Designing a nanobody against a RelE/StbE family toxin

The site on this toxin posed a problem of mixed chemistry. Leucines, valines and an isoleucine offered nonpolar surface, while lysines and arginines stood close beside them. A binder had to cover the greasy parts, which would rather be out of water, while accommodating charges that are costly to bury without a partner.

The target was an addiction module toxin of the RelE/StbE family, from the Microgenomates group: MSQSYQVEYLPLTEKFFKKHPANLCSQILEKVDLVARDPFAPNSNLTQLKDPISGFRLRIGDFRIIYVLDKENRRLVVVKIDHRSSVYKP

The starting binder was a nanobody of 116 residues: EVQLVESGGGLVQAGGSLRLSCAASGSISSIDLMGWYRQAPGKQRVVVASIDDDGDTGYSNSVKGRFTISRDNAKNTVYLQMNSLKPEDTAVYYCWLFTSDDRFYWGQGTQVTVSS

Co-folded model of the target and the binder:
């Protein structure tokens, strides 16, 4: 049985989806859905954040998706979608 | 260390109002996003409202039109003005914030009880 989580997007993420092409938005939605099907599976594009909450950063191309896992209710809550800084190239 | 301190909760009659405050203290980076969650007994934790660093807000459908979120960046404080309160709004309300260095901070919660 998969450990599928229900995906929720916070209302503020709507402004990202309204500003960007439909094919990019669909790719983001699909990749987030894939993560939600087994959020604990190994994934080289995921980084666990250092805070005391189960926060994660998922890389999708030039964008990052910040989300929180609500393990008790099996929900994956997308908090923020933003563009990776193009200026930071160490 | 960063601390989030909520205040303003309590007991109120249905139809009444409360104003929640959450102040962040300590050494803290720029705050990208602030918000409120609530959790009623035996229910899942749900988003109530959020506000970003541009001042744009988002609300759940259950509170839209009744609750107003705002922030005071000089004081690192987020507020939730709750009007037309209903017994269904009874919950522990948690503030949270997300900083530019990719950190979440979570408050300890404040109880709001709305009697019929």
């Amino acid at each position: 049985m998969s450990q599928s989580y229900q995906v929720e997007y916070l209302p503020l993420t709507e402004k990202f989806f309204k500003k960007h092409p439909a094919n990019l938005c669909s790719q983001i939605l699909e990749k987030v859905d894939l993560v939600a099907r087994d959020p604990f599976a190994p994934n080289s594009n995921l980084t666990q954040l250092k805070d005391p909450i189960s926060g994660f950063r998922l890389r999708i191309g030039d964008f990052r998706i910040i989300y929180v896992l609500d393990k008790e209710n099996r929900r994956l809550v997308v908090v923020k979608i933003d563009h990776r800084s193009s200026v930071y190239k160490p | 260390e960063v601390q989030l301190v909520e205040s303003g909760g309590g007991l109120v009659q249905a139809g009444g109002s409360l104003r929640l405050s959450c102040a962040a203290s300590g050494s803290i980076s720029s705050i990208d996003l602030m918000g409120w969650y609530r959790q009623a007994p035996g229910k899942q934790r749900v988003v109530v409202a959020s506000i970003d660093d541009d001042g744009d807000t988002g609300y759940s459908n259950s509170v839209k039109g009744r609750f107003t979120i705002s922030r005071d960046n000089a004081k690192n404080t987020v507020y939730l003005q709750m009007n037309s309160l209903k017994p269904e709004d009874t919950a522990v309300y948690y503030c949270w914030l997300f900083t530019s260095d990719d950190r979440f901070y979570w408050g300890q919660g404040t109880q709001v009880t709305v009697s019929s």

Positions are numbered sequentially along each chain, not by an antibody convention, and CDR1, CDR2 and CDR3 are the nanobody's variable loops. All structures here were computed rather than measured, so every effect on binding is a prediction. Each trial altered the current lead, at first the starting binder, and was compared with it.

Trial 1. L33M replaced a leucine in the binder's CDR1 that rested against target L12 and V79. My read on this substitution was a probable loss in affinity, and the starting binder remained the lead. The variant could not be placed reliably on the target, so there were no new contacts to inspect. Methionine is also nonpolar, but its longer, more flexible chain may have fitted this spot less well.

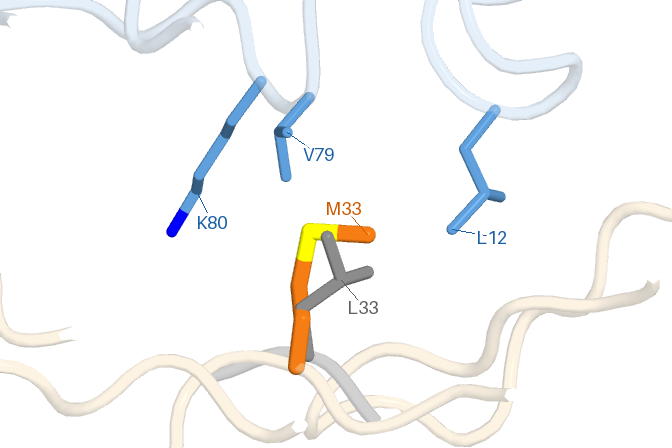
L33M near target L12, V79 and K80, with the old side chain in gray, the new one in orange and target residues in blue. Only one of the repeated predictions is pictured each time, with dashes for its possible hydrogen bonds; some don't hold up in repeat predictions, and the text doesn't count them.

Trial 2. D102K reversed the charge of a CDR3 aspartate that formed salt bridges with target R57 and R64. With it in place, the binder was predicted to underperform the current lead by a wide margin, and it was discarded. No dependable binding geometry emerged. A lysine facing these arginines would exchange attraction for repulsion, the likely cause of the loss.

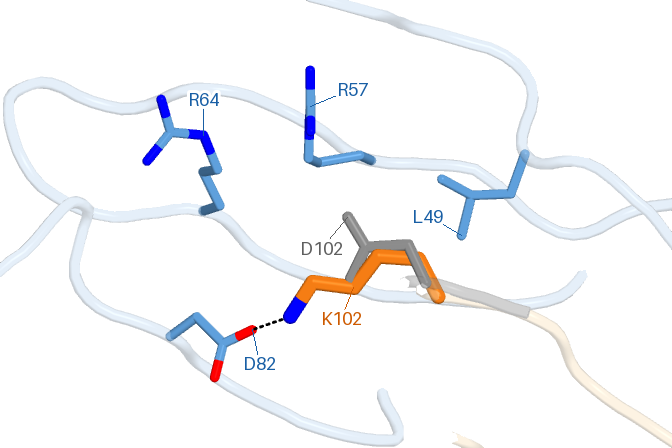
D102K beside target L49, R57, R64 and D82.

Trial 3. D56Y put an aromatic ring in place of a CDR2 aspartate that was paired with target K15. Per the model, it probably enhanced recognition of the target, and the variant became the current lead. The salt bridge was gone, but Y56 lay against target L12 and K15. A lysine has a hydrocarbon stem beneath its charge, and covering that stem along with a leucine was plausibly worth more than the ion pair, especially as binder D52 had also been pairing with K15.

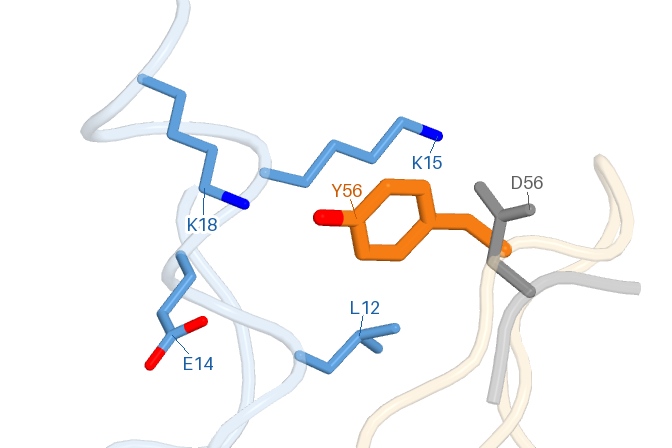
D56Y with target L12, E14, K15 and K18.

Trial 4. Y56E/G58L/D102M/R103W changed CDR2 and CDR3 together. Binder Y56 had covered target L12 and K15, G58 had grazed P11 and L12, D102 had bridged R57 and R64, and R103 had brushed D51. On the target, the combination was a probable severe impairment and was dropped. The model found no trustworthy arrangement of the complex. Losing the ring at 56 and the acid at 102 were both reasonable suspects, but no single substitution could be blamed.

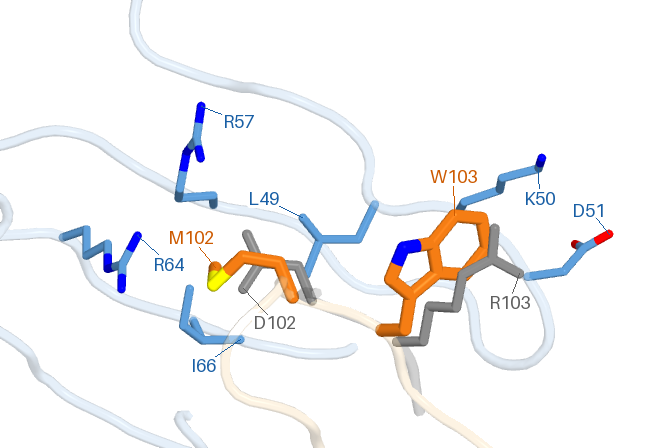
The D102M/R103W part of the variant near target L49, K50, D51, R57 and R64.

Trial 5. L33V shortened the CDR1 leucine that touched target L12 and V79. It yielded a binder expected to grip the target more firmly than the current lead, which it replaced. V33 kept the contact with L12 and gave up the one with V79, so added contact did not explain the gain. Taken with the methionine result, this suggested that a compact side chain let the loop sit more comfortably.

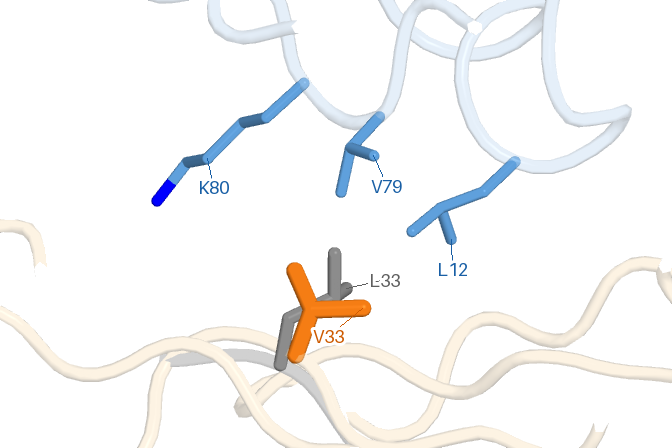
L33V alongside target L12, V79 and K80.

Trial 6. D54E lengthened a CDR2 acid that formed a salt bridge with target K15. My read was that it probably made no real difference to affinity, so the lead kept D54. E54 formed the same bridge. A flexible lysine can presumably meet a carboxylate at either distance, leaving little to gain from extra reach.

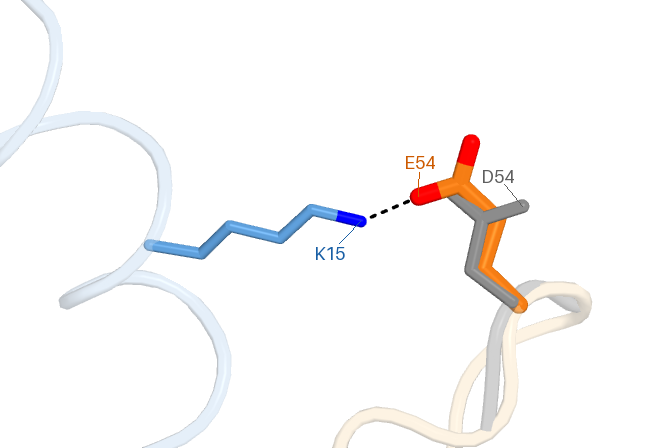
D54E and target K15.

Trial 7. D32T removed the charge from a CDR1 residue paired with target K80. With threonine in place, the binder was predicted to match the current lead, and the substitution was not retained. T32 only skimmed K80, while binder F98 picked up contact with that lysine. Either the new contact compensated, or the salt bridge had contributed little, as is common when water competes for both charges.

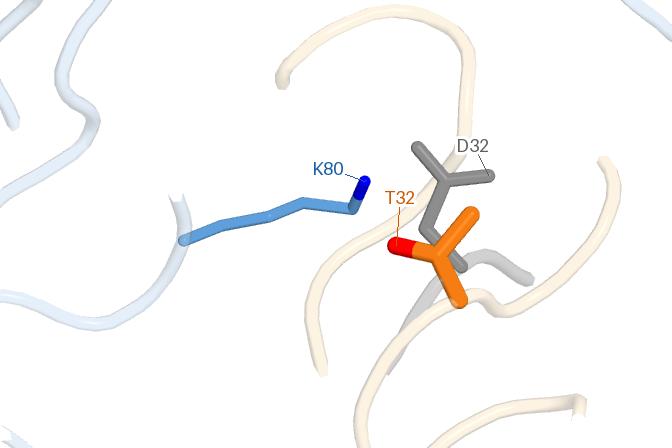
D32T next to target K80.

Trial 8. Y56L/G58F/D102F/F104S altered both CDR2 and CDR3. Binder Y56 had lain over target L12 and K15, G58 had sat at the edge of P11 and L12, and D102 had paired with R57 and R64. F104 had nestled among target L49, G55, I66, V68 and V79, with a backbone hydrogen bond to D51. Per the model, the set probably impaired recognition greatly, and it was rejected. Its position on the target was left uncertain. Serine would leave most of the phenylalanine's space empty, and F102 could not balance the arginines, but these effects were not separable from the rest.

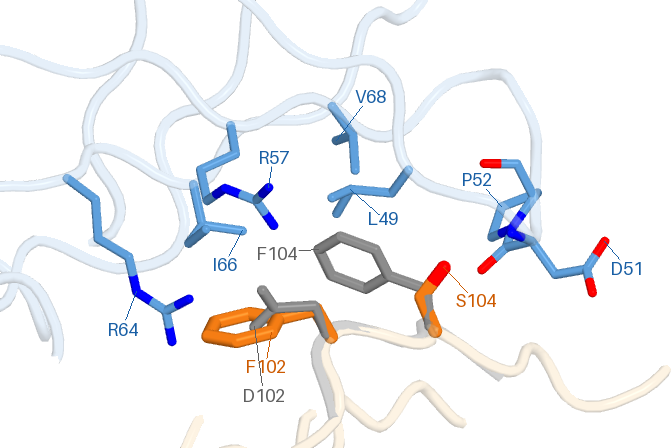
D102F/F104S, with the variant laid onto the earlier design's pose, near target L49, R57, R64, I66 and V68.

Trial 9. D102E added a methylene group to the CDR3 acid that bridged target R57 and R64. The computed verdict on the target was a probable improvement, and this became the current lead. E102 kept those bridges and also leaned against target L49 and R57. Elsewhere, binder D32 gained a salt bridge to R64 and close contact with K80, and R103 settled against K50. The longer chain apparently supplied nonpolar contact while preserving the charge that the arginines favored.

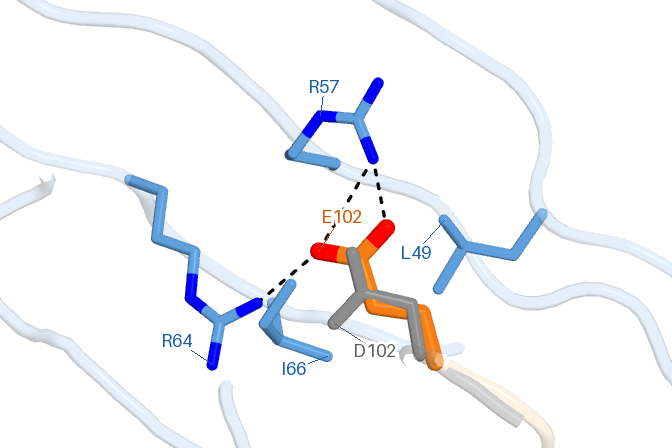
D102E among target L49, R57, R64 and I66.

Trial 10. I51L moved the branch point of a CDR2 side chain that made only glancing contact with target L12. The resulting binder was expected to grip just as firmly as the current lead, and I51 stayed. L51 was equally peripheral. Other contacts shuffled: binder V33 traded target L12 for K80, for example, and F104 took over from F98 at L49. These exchanges seemed to bring no net benefit.

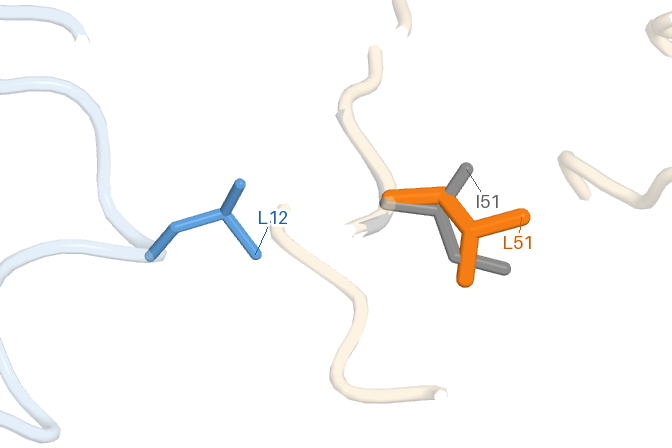
I51L near target L12.

Trial 11. Y105F removed the hydroxyl from a CDR3 residue with no persistent target contact. I read this as probably no real change in affinity, and the lead was unchanged. F105 did not engage the target either, which likely explained the indifference. Binder R103 drew away from target K50, giving up a contact but also relieving the closeness of like charges.

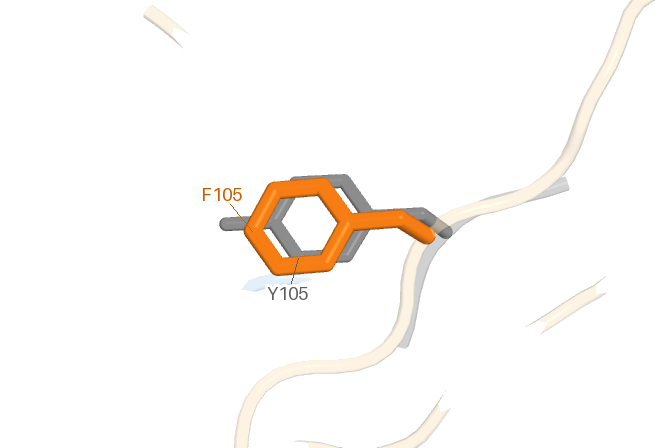
Y105F, with no target residue close enough to be drawn.

Trial 12. D32Y/V33Y/Y56D/E102D put tyrosines into CDR1 and restored the starting residues at 56 and 102. Binder D32 had bridged target R64 and K80 while lying near the like-charged D82, V33 had touched L12, Y56 had covered L12 and K15, and E102 had engaged L49, R57 and R64. With these in place, the binder was predicted to fall far short of the current lead and was set aside. Modelling did not settle on a credible complex. The set undid earlier gains and may also have crowded CDR1, though each share of the loss was unknown.

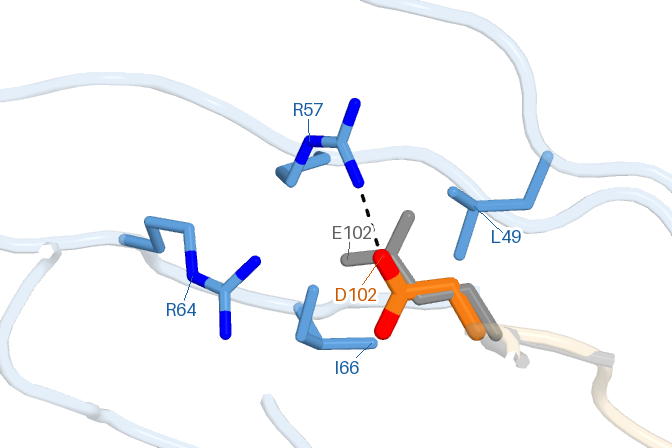
The E102D part of the variant beside target L49, R57, R64 and I66.

Trial 13. D52E extended a CDR2 acid that touched target L12 and paired with K15. Per the model, it probably left recognition intact, and the lead kept D52. E52 preserved those interactions and reached target K80 with a further salt bridge, but binder V33 lost L12 and F98 lost L49. The new ion pair may have been offset by the lost nonpolar contact.

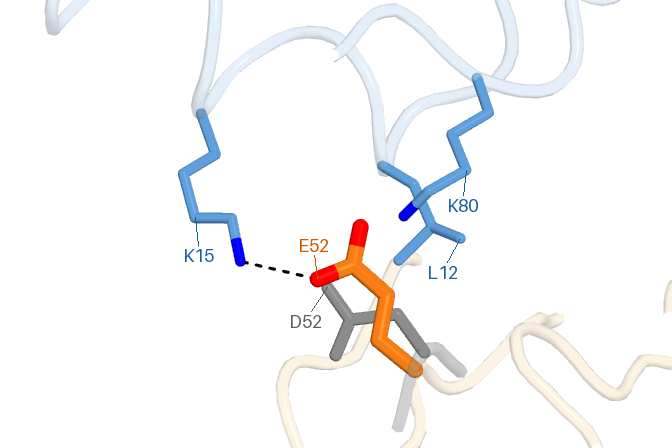
D52E with target L12, K15 and K80.

Trial 14. F104Y added a hydroxyl to the CDR3 ring that, in the current lead, sat among target I53, G55, I66, V68 and V79. On the target this was a probable major impairment, and it was not kept. Y104 held on to V68 alone. The hydroxyl needs both room and a hydrogen-bond partner, and this nonpolar pocket probably offered neither.

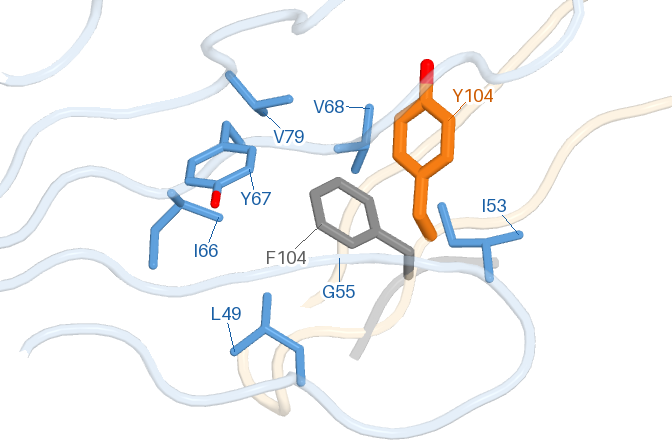
F104Y amid target L49, I53, G55, I66, V68 and V79.

Trial 15. M34A/D53E/T57Q/Y59D changed one CDR1 residue and three in CDR2. Binder M34, D53 and T57 had no lasting target contact, and Y59 only grazed target P11. The set yielded a binder predicted to grip more firmly than the current lead, and all four substitutions were carried forward. E53 formed a salt bridge with target K80, Q57 brushed P11 and L12, D59 stayed at the edge of P11, and A34 remained out of contact. Binder V33 shifted from L12 to K80, F104 replaced F98 at L49, and W106 met V68. The new bridge and a more negative charge opposite a basic surface were plausible contributors, but no substitution was tested alone.

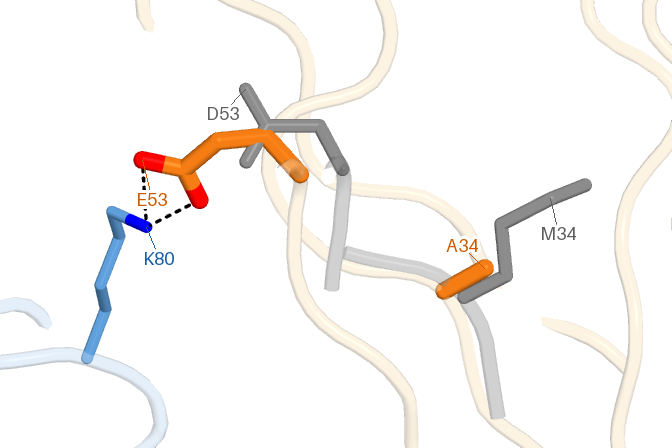
The M34A/D53E part of the variant, with target K80.

Trial 16. V33A/S50Y/I51K/F104W touched all three loops. Binder V33 had rested on target V79 and K80, S50 had contacted L12, I51 had lain just within reach of L12, and F104 had filled the pocket of L49, G55, I66, V68 and V79. My read was a probable steep loss in affinity, so the lead stood. No convincing bound structure was obtained. Tryptophan may have been too bulky for a pocket that had not accommodated tyrosine, although the other substitutions could also have been responsible.

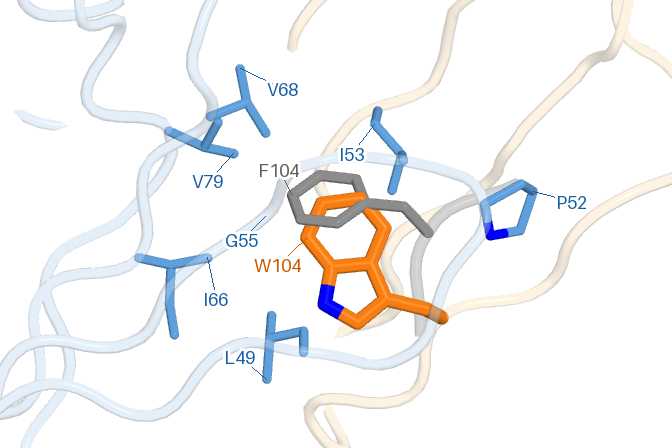
The F104W part of the variant among target L49, I53, G55, I66, V68 and V79.

Trial 17. F104I put a branched aliphatic side chain in place of the ring that contacted target L49, G55, I66, V68 and V79. With it, the binder was expected to underperform the current lead badly, and F104 was retained. I104 reached only target I53 and V68, and framework residue Q44 of the binder lost its hydrogen bond to target N73. Being nonpolar was evidently not enough. Together with the tyrosine result, this suggested that the pocket favored the size and flat shape of an unsubstituted phenyl ring.

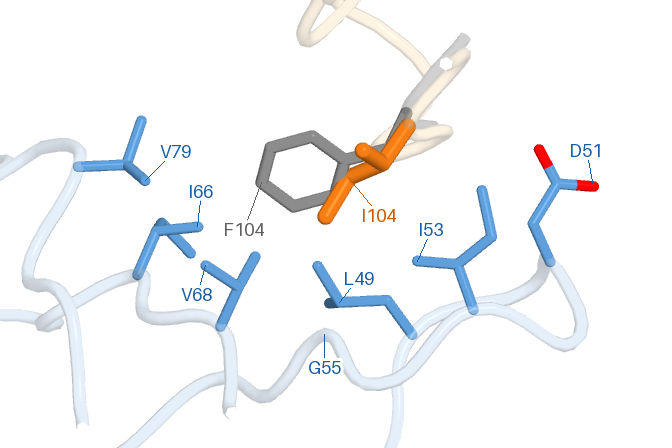
F104I with target L49, I53, G55, I66, V68 and V79.

Trial 18. D32E/Y56D/D59Y/F98L again spanned the three loops. Binder D32 had bridged target R64 and touched K80, Y56 had covered L12 and K15, D59 had skimmed P11, and F98 had leaned on I66. Per the model, the set probably impaired recognition, and it was dropped. E32 kept its predecessor's contacts but approached the like-charged target D82, Y59 stayed marginal, and L98 touched I66 and K80. D56 paired with K15 but no longer covered L12. That loss agreed with trial 3 as a likely cause, although the accompanying substitutions prevented a firm assignment.

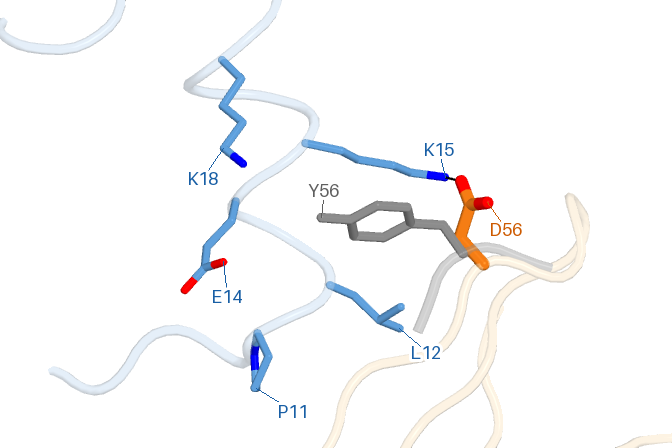
The Y56D part of the variant near target P11, L12, E14, K15 and K18.

Trial 19. R103N replaced a CDR3 arginine that only lightly touched target K50 and D51. On the target it was a probable impairment, and the lead kept R103. N103 grazed K50 alone. Elsewhere, binder D32 came close to the like-charged target D82, Q44 lost its hydrogen bond to N73, and R45 gained a salt bridge with E72. The local contacts explained little, and a small shift of the whole binder may have mattered more.

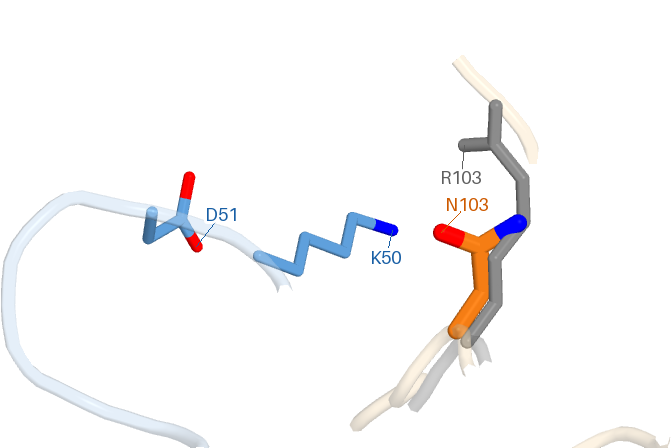
R103N beside target K50 and D51.

The best design overall came from trial 15 and carried L33V/M34A/D53E/D56Y/T57Q/Y59D/D102E. It was predicted to bind far better than the starting nanobody, with a confidently modelled interface.

Its sequence was: EVQLVESGGGLVQAGGSLRLSCAASGSISSIDVAGWYRQAPGKQRVVVASIDEDGYQGDSNSVKGRFTISRDNAKNTVYLQMNSLKPEDTAVYYCWLFTSDERFYWGQGTQVTVSS

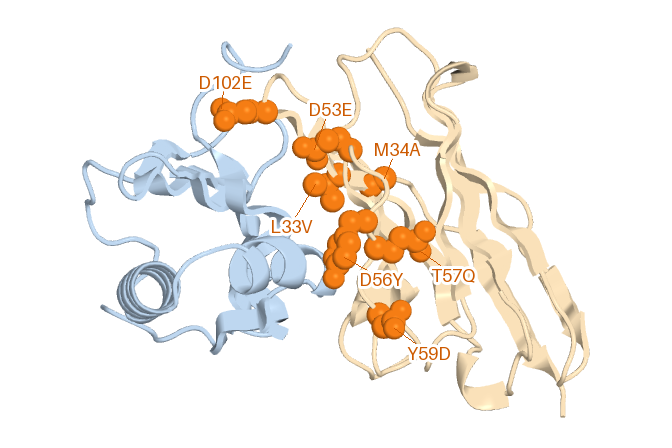
The whole final complex, with the target in pale blue, the binder in pale orange and side chains that differ from the start as orange spheres.

The predictions favored a binder anchored by F104 in the pocket of target L49, G55, I66, V68 and V79. Around it in the final model, binder W96, F98, W106 and V47 covered further nonpolar surface, though none was varied alone. An acid was favored at binder position 102, preferably glutamate, to pair with target R57 and R64 while touching L49. Tyrosine was preferred at 56 to cover target L12 and the stem of K15, and a compact valine at 33. Binder D52, E53 and D54 met target K15 and K80, but lengthening the acid at 52 or 54, or exchanging D32 for threonine, made little predicted difference.

The predictions argued against tyrosine or isoleucine at binder position 104, lysine at 102, methionine at 33 and asparagine at 103. Overall, they favored closely fitted nonpolar side chains on the target's greasy surface, with acids placed to reach the basic residues around it.